# Substitutions in a nanobody against a DUF192 domain-containing protein

The nanobody covered a surface of the DUF192 domain-containing protein formed mainly by loops, together with parts of a helix and a strand. All structures were computed, and effects on binding were estimated from their modelled interfaces rather than measured.

Target sequence: MATAALPLPASAQQQTGPQPRLPTTQLSAGIHIIRAEVADTDATRRDGLMFRRELPGNDGMLFVFDQPDVQCFWMRNTLLPLSIAFIADDGTIVNIEDMAPQTEDPHCAKKPVRYALEMAQGWFNKHGIAAGKKLDGLP

Starting nanobody: QLQLVESGGGLVQAGGSLRLSCTASGSTNAMGWFRQGPGKEREFVAYITVSSGSTYYADSVKGRFTISRDNAKNTLYLQMNSLKSEDTAVYYCAAMVGFSSLLSFVWGKGTRVTVSS

In silico complex, binder last:
């Protein structure tokens, strides 16, 4: 009699390492080029940059939502300090927030957004990018 | 799958109080309240984490609203005091399940709060 190991229920499973690198797209904010991994499924948006140990240069993650809505993020299991730009359907940045690693305070869009872009903390400020700036290359 | 049932909305005079409730049909990692006033976008009101019980409030409601949760009943509460006409809105319960970098909420159907002057 063989006893097969059953998979754990989905609610009991927890991500313990970073998700695999996702396909990237090129975005631009004026002259500044961004190479963003695209998280456009429930699973890839859920996992995001959790457990990631590096995010070099102009690399980031673009979250793509099916419909505009007020989206919130936190930094549980996220080891890197990040900044997030919440982006409206027309590509305009609504608000930008800095997020400390391994914290649970919510960071929310000020109004409905279609996208969120995570970059290394300080990236937007360093490049003079603020709310109101329009991004190009959004899918 | 996760179901959220709100209750406690109604008509109240300015300066009055209401308590909203939201019962979740299963486990959650965090819960919160959002609201949408007439002609306005949906906005964050308050949020509580299950693990630490940490609470967070929008500036517009700090000191007047209190979020709390009964973990045994999977029930979220919003005590709303010193209500203003600007608090008139449909209030939505929101719950996050699983472990996620994104606070992807499952939404309730909403409960209407009308504050009359």
């Amino acid at each position: 009699m063989a006893t097969a190991a059953l998979p754990l229920p989905a609610s009991a499973q927890q991500q313990t390492g970073p998700q695999p690198r996702l396909p990237t797209t090129q975005l631009s904010a004026g002259i500044h080029i961004i190479r963003a991994e695209v998280a456009d499924t429930d699973a890839t948006r859920r996992d995001g940059l959790m457990f990631r140990r590096e995010l070099p240069g102009n690399d980031g993650m673009l979250f793509v939502f099916d419909q505009p809505d007020v989206q919130c993020f936190w930094m549980r299991n996220t080891l890197l300090p990040l900044s997030i730009a919440f982006i409206a359907d027309d590509g305009t940045i609504v608000n930008i927030e800095d997020m400390a690693p391994q914290t649970e305070d919510p960071h929310c869009a000020k109004k409905p957004v279609r996208y969120a872009l995570e970059m290394a903390q300080g990236w937007f400020n360093k490049h003079g990018i603020a709310a109101g700036k329009k991004l190009d290359g959004l899918p | 799958q996760l179901q959220l049932v709100e209750s406690g909305g109604g008509l109240v005079q300015a300066g009055g109080s209401l308590r909203l409730s939201c019962t979740a049909s299963g486990s959650t990692n965090a819960m919160g309240w959002f609201r949408q006033g007439p002609g306005k976008e949906r906005e964050f009101v308050a949020y509580i984490t299950v693990s630490s019980g940490s609470t967070y409030y929008a500036d517009s409601v700090k000191g007047r609203f209190t979020i709390s949760r009964d973990n045994a009943k999977n029930t979220l509460y919003l005590q709303m005091n010193s209500l203003k006409s600007e608090d008139t809105a449909v209030y939505y319960c929101a719950a996050m399940v699983g472990f996620s970098s994104l606070l992807s909420f499952v939404w309730g159907k909403g409960t209407r709060v009308t504050v009359s002057s």

Numbering is sequential along each chain and follows no antibody scheme. Each candidate was compared with the parent, the best design up to that point.

1. Y56W and L103S replaced a binder tyrosine lying against target E104, D105 and P106, and a leucine contacting target C72, F73, W74 and P106. Predicted binding was weaker. The complex could not be modelled reliably, so contacts offered no explanation.

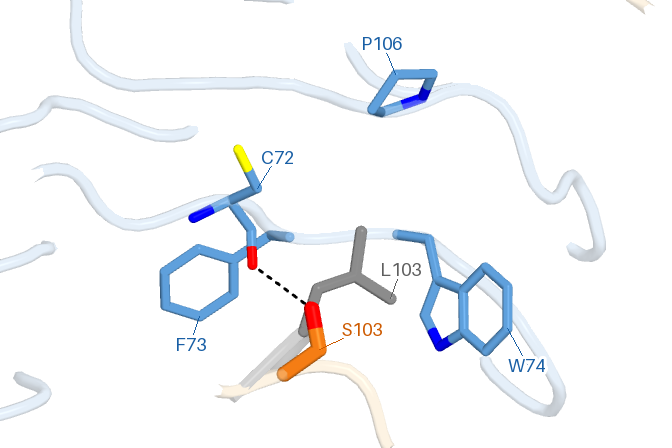
L103S beside target C72, F73, W74 and P106, with the old side chain gray, the new one orange and target residues blue. Each close-up shows one of several predicted models, with close polar atoms joined by dashes; the text counts only contacts that most of the models share.

2. F99T and L102P changed residues that touched target Q14 and target R45, F65 and F73, respectively. The pair was predicted to improve binding and was carried forward. In a shifted pose, T99 made a backbone hydrogen bond to target R76, while P102 kept the leucine's partners. Proline may have stiffened the binding loop, although neither substitution was isolated.

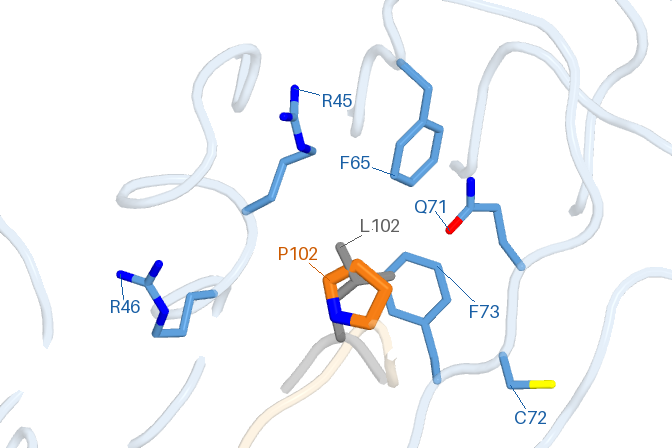
L102P among target R45, R46, F65 and F73.

3. L103K put a charge in place of the leucine resting on target C72, W74 and P106. Predicted binding was much weaker. The pose moved, and lysine kept the backbone hydrogen bond to C72 but packed only against W74. This largely nonpolar patch probably accommodated a charge poorly.

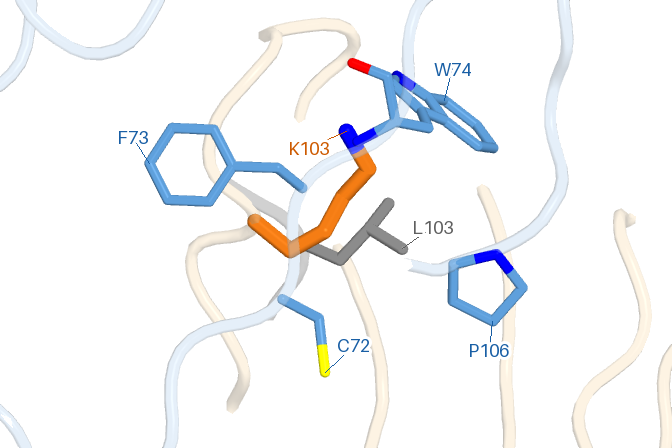
L103K with target C72, F73, W74 and P106.

4. N29W and L103Y altered residues that both touched target W74, with the leucine also meeting C72 and P106. Together they were predicted to impair binding. As the binder shifted, W29 found no stable partner and Y103 lost target P106. Either loss may have contributed.

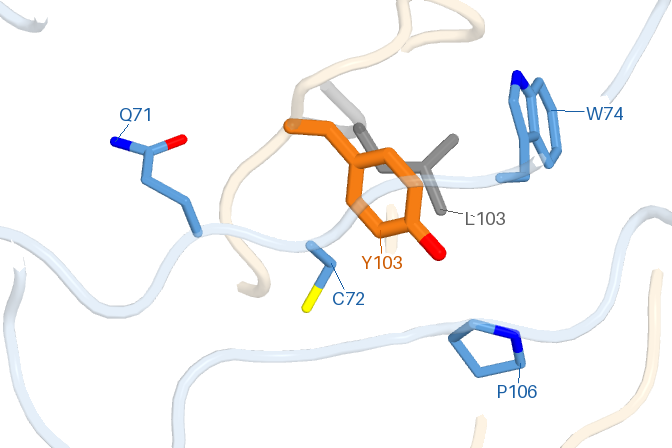
L103Y near target Q71, C72, W74 and P106.

5. F105Y added a hydroxyl to the ring lying against target V70, Q71 and C72. Predicted binding fell sharply. The ring lost Q71, binder L103 stopped packing against C72, and binder T49 and S51 lost hydrogen bonds to target D105. Accommodating the polar group may have disturbed the wider interface.

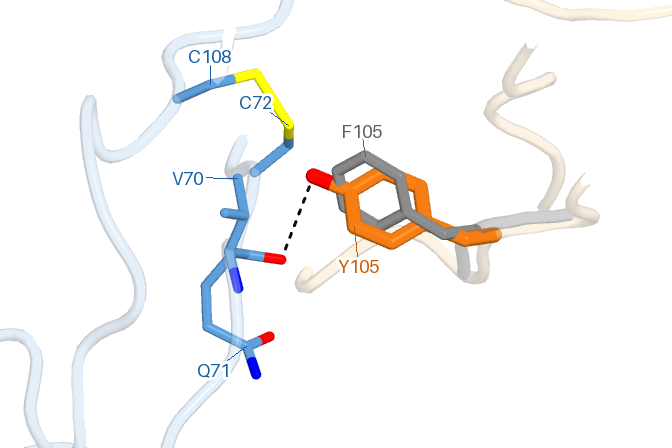
F105Y beside target V70, Q71, C72 and C108.

6. T49L removed a threonine that hydrogen-bonded to target D105 and touched P106, and S100G removed a side chain resting on target R46. Predicted binding was stronger, and this candidate became the parent. In the new pose, binder L49 met target E104, and the G100 backbone hydrogen-bonded to target W74. Glycine's flexibility may have allowed that bond, but this comparison did not separate the substitutions.

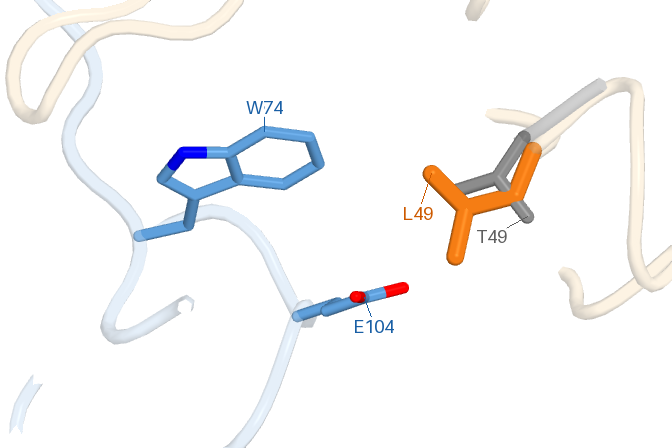
T49L near target W74 and E104, with the old binder superimposed on the new pose.

7. T99F and G100S restored starting residues where threonine grazed target M50, W74 and R76 and glycine bonded to W74. The reversions were predicted to impair binding. F99 lay against target W74 and R76, and S100 added contact with target R46, but binder S101 lost its backbone-to-backbone bonds with R46 and W74. That pairing apparently mattered more than the added packing.

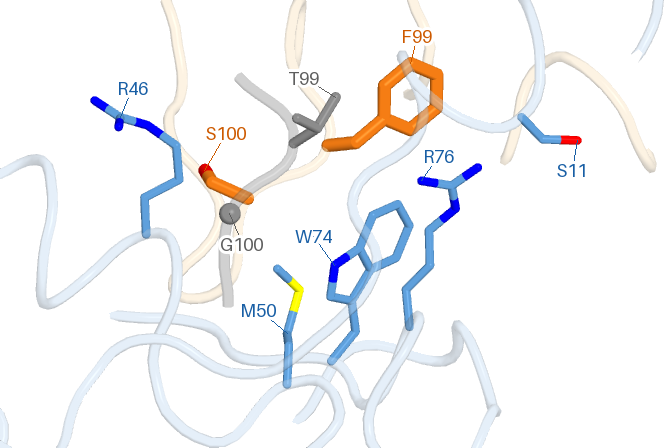
T99F and G100S with target R46, M50, W74 and R76.

8. T99F alone enlarged the threonine that skimmed target M50, W74 and R76. Predicted binding was essentially unchanged, and the parent was retained. F99 rested on target R76, while binder F34 lost target V70. This pointed to G100S, alone or in combination, as the liability in candidate 7.

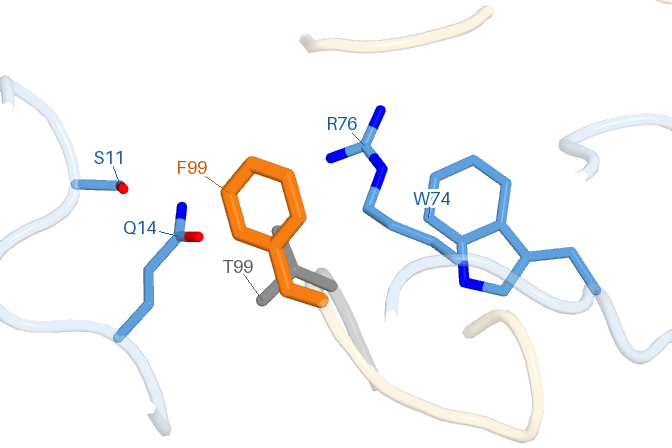
T99F near target S11, Q14, W74 and R76.

9. P102V replaced the proline seated against target R45, F63, F65 and F73. Predicted binding weakened. Valine kept all these partners, so the contacts did not explain the result. Proline's restraint on the backbone may have been what mattered.

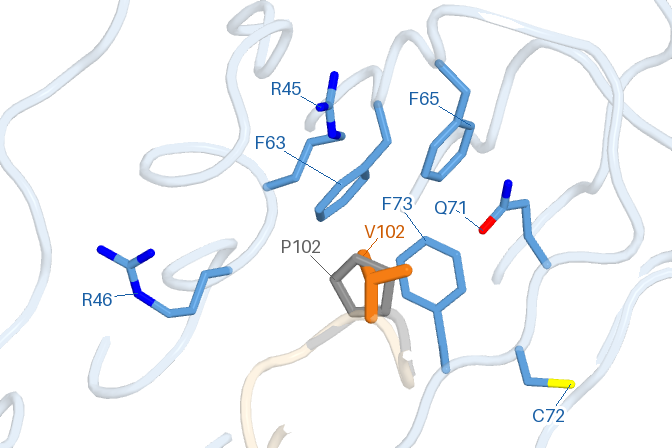
P102V among target R45, F63, F65 and F73.

10. T99Y and P102M changed the threonine loosely touching target M50, W74 and R76 and the proline on target R45, F63, F65 and F73. The combination was predicted to impair binding. The pose shifted, Y99 hydrogen-bonded to target D42, and M102 lacked the F63 contact. This was consistent with a preference for proline, though the tyrosine's share was unknown.

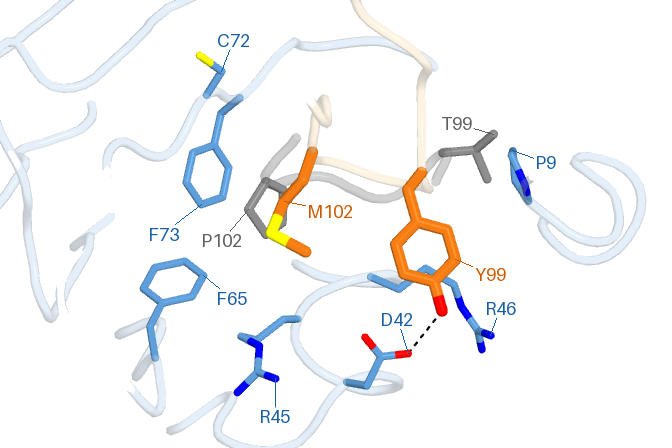
P102M and T99Y with target D42, R45, R46, F65 and F73.

11. S101G removed the side chain of a residue whose backbone paired with target R46 and W74. Much weaker binding was predicted. The bond to R46 disappeared and the binder moved, gaining backbone bonds to target R76 and N77. Glycine probably left this part of the loop too flexible.

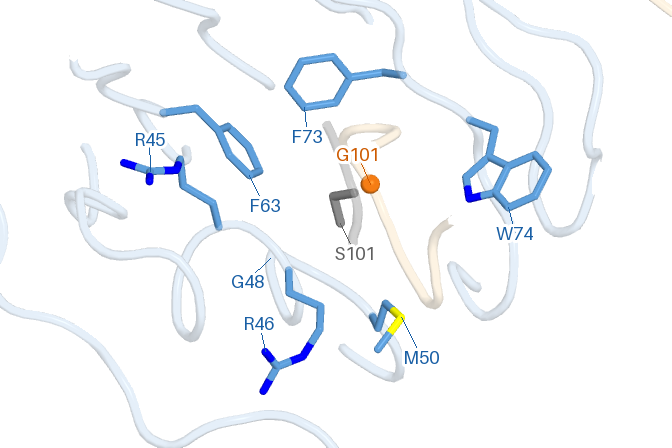
S101G beside target R45, R46, M50 and W74.

12. Y56K and L103F replaced the tyrosine on target D105 and P106 and the leucine on target C72, F73 and W74. They were predicted to impair binding severely. K56 exchanged the tyrosine's packing for a salt bridge with target E97, whereas F103 kept the leucine's contacts and added P106. Losing the tyrosine therefore seemed the likelier cause.

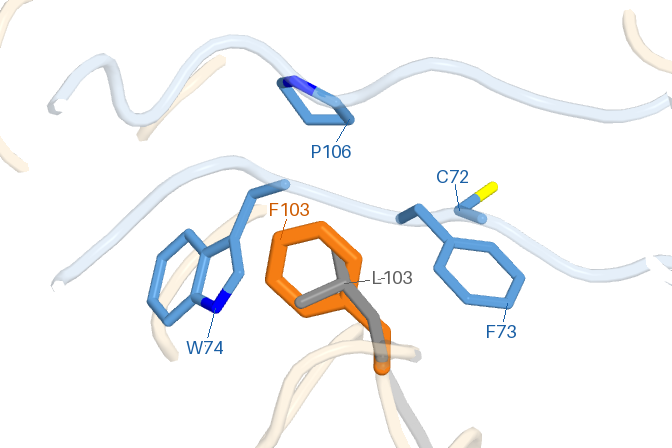
L103F with target C72, F73, W74 and P106.

13. L49Y and S101M enlarged the binder leucine touching target E104 and the serine paired with target R46 and W74. Predicted binding was weaker. Y49 added target W74, and M101 kept the backbone bonds while reaching target G48, L49, M50, F73, T78 and E118. These gains did not account for the outcome, although crowding was possible.

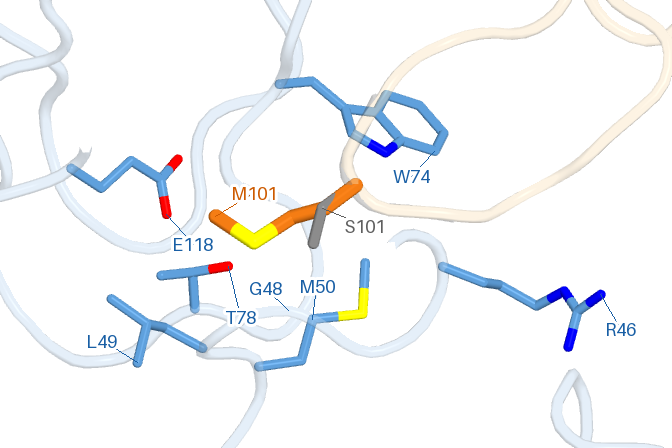
S101M among target R46, G48, L49, M50, W74, T78 and E118.

14. L103F alone exchanged the leucine on target C72, F73 and W74 for an aromatic residue. Predicted binding stayed about the same, and the substitution was not kept. Gains that included target P106 were perhaps offset by binder F34 losing target V70 and C72. This implicated Y56K in the decline of candidate 12.

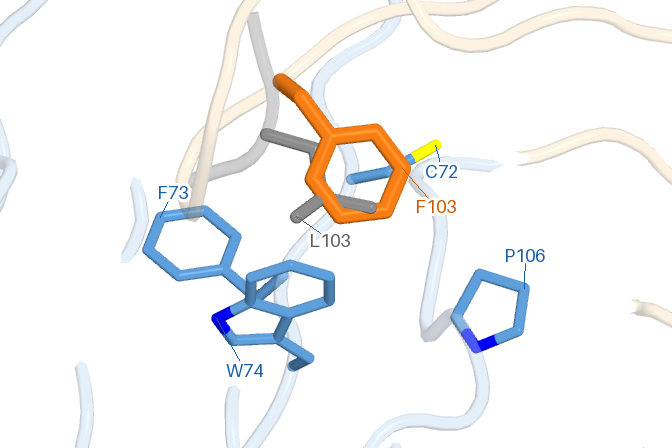
L103F beside target C72, F73, W74 and P106.

15. M96D placed a short acidic side chain where methionine lay against target W74. The substitution was predicted to impair binding. Aspartate hardly reached the ring, and was probably too short and polar to cover it.

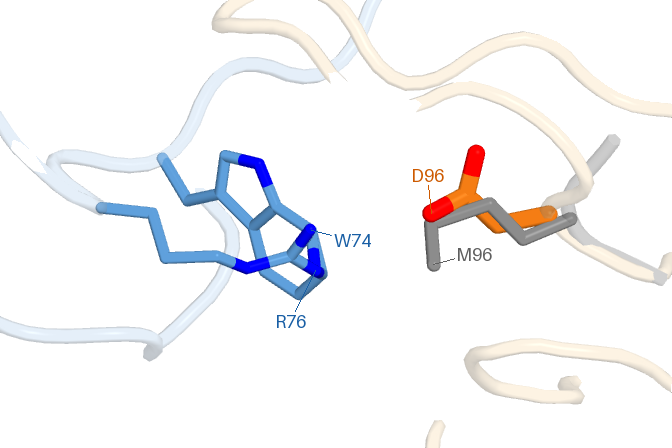
M96D near target W74 and R76.

16. L103W introduced a bulkier side chain at the leucine contacting target C72, F73 and W74. Predicted binding was far weaker. Tryptophan reached target P106 but lost F73, and binder S101 lost its backbone pairing with target R46 and W74. Since phenylalanine was tolerated, the larger ring probably exceeded the available space.

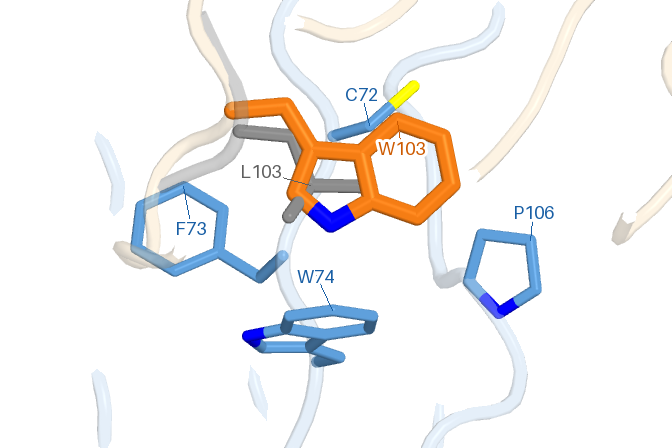
L103W with target C72, F73, W74 and P106.

17. G100I and S101A changed the glycine bonded to target W74 and the serine bonded to target R46 and W74. Predicted binding dropped steeply. I100 leaned on R46, A101 made only glancing contact, and the backbone bonds at these positions vanished. A branched residue at 100, the missing hydroxyl at 101, or both may have distorted the loop.

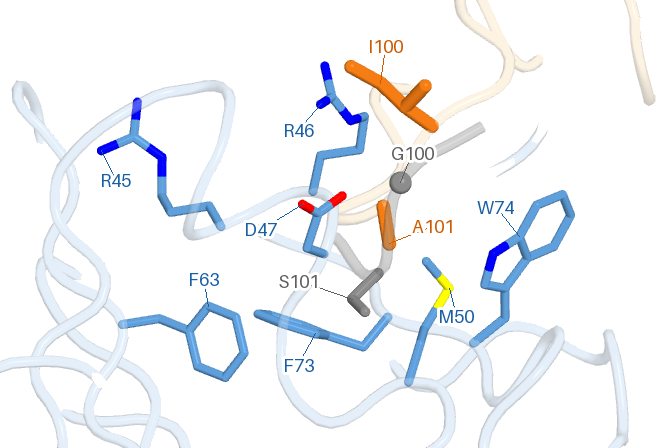
S101A and G100I near target R45, R46, M50 and W74.

18. M96K put a long basic side chain in place of the methionine on target W74. It was predicted to improve binding and was kept. K96 still lay against W74, while binder T99 gained a backbone hydrogen bond to W74 and binder Y47 bonded to the backbone of target E104. Lysine plausibly preserved methionine's reach while adding a cation–π attraction to the ring.

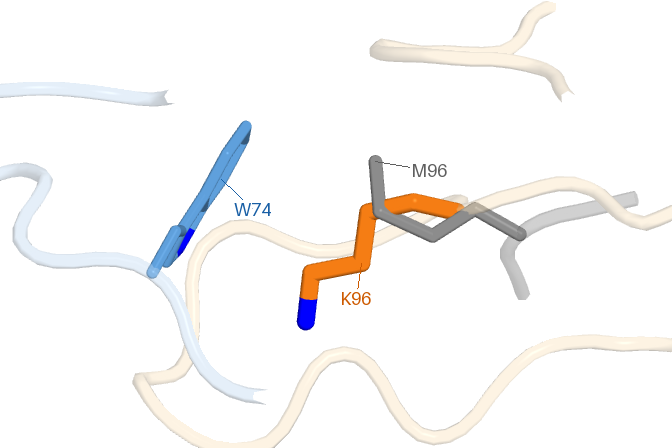
M96K beside target W74.

Candidate 18 was the best design overall, carrying T49L, M96K, F99T, S100G and L102P. Its interface was modelled with confidence, and its predicted binding was far stronger than that of the starting nanobody.

Final nanobody: QLQLVESGGGLVQAGGSLRLSCTASGSTNAMGWFRQGPGKEREFVAYILVSSGSTYYADSVKGRFTISRDNAKNTLYLQMNSLKSEDTAVYYCAAKVGTGSPLSFVWGKGTRVTVSS

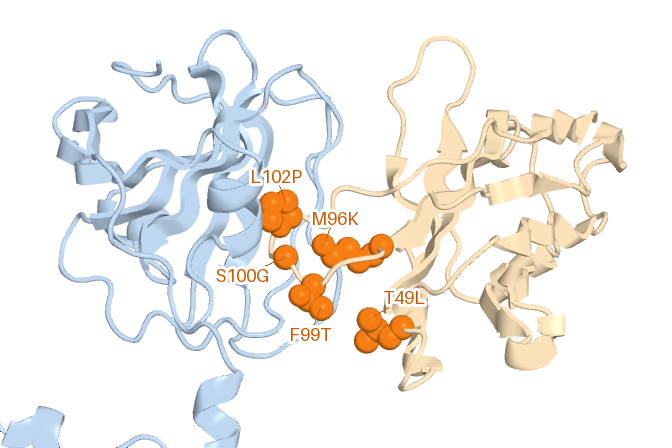
The final complex, with the target pale blue, the binder pale orange and side chains that differ from the start as orange spheres.

The predictions favored a binder loop at positions 99–103 whose backbone hydrogen-bonded to target R46, W74 and C72, with glycine at 100, serine at 101 and proline at 102 against target F63 and F73. Position 99 accepted threonine or phenylalanine, and 103 accepted leucine or phenylalanine. Around this loop, the models preferred lysine at 96 against target W74, tyrosine at 56 on target D105 and P106, and phenylalanine at 105 on target C72. Binder L49 was supported only in combination with G100. The predictions argued against aspartate at 96, glycine at 101, valine at 102, lysine or tryptophan at 103 and tyrosine at 105, and against adding side-chain contacts at the expense of backbone pairing.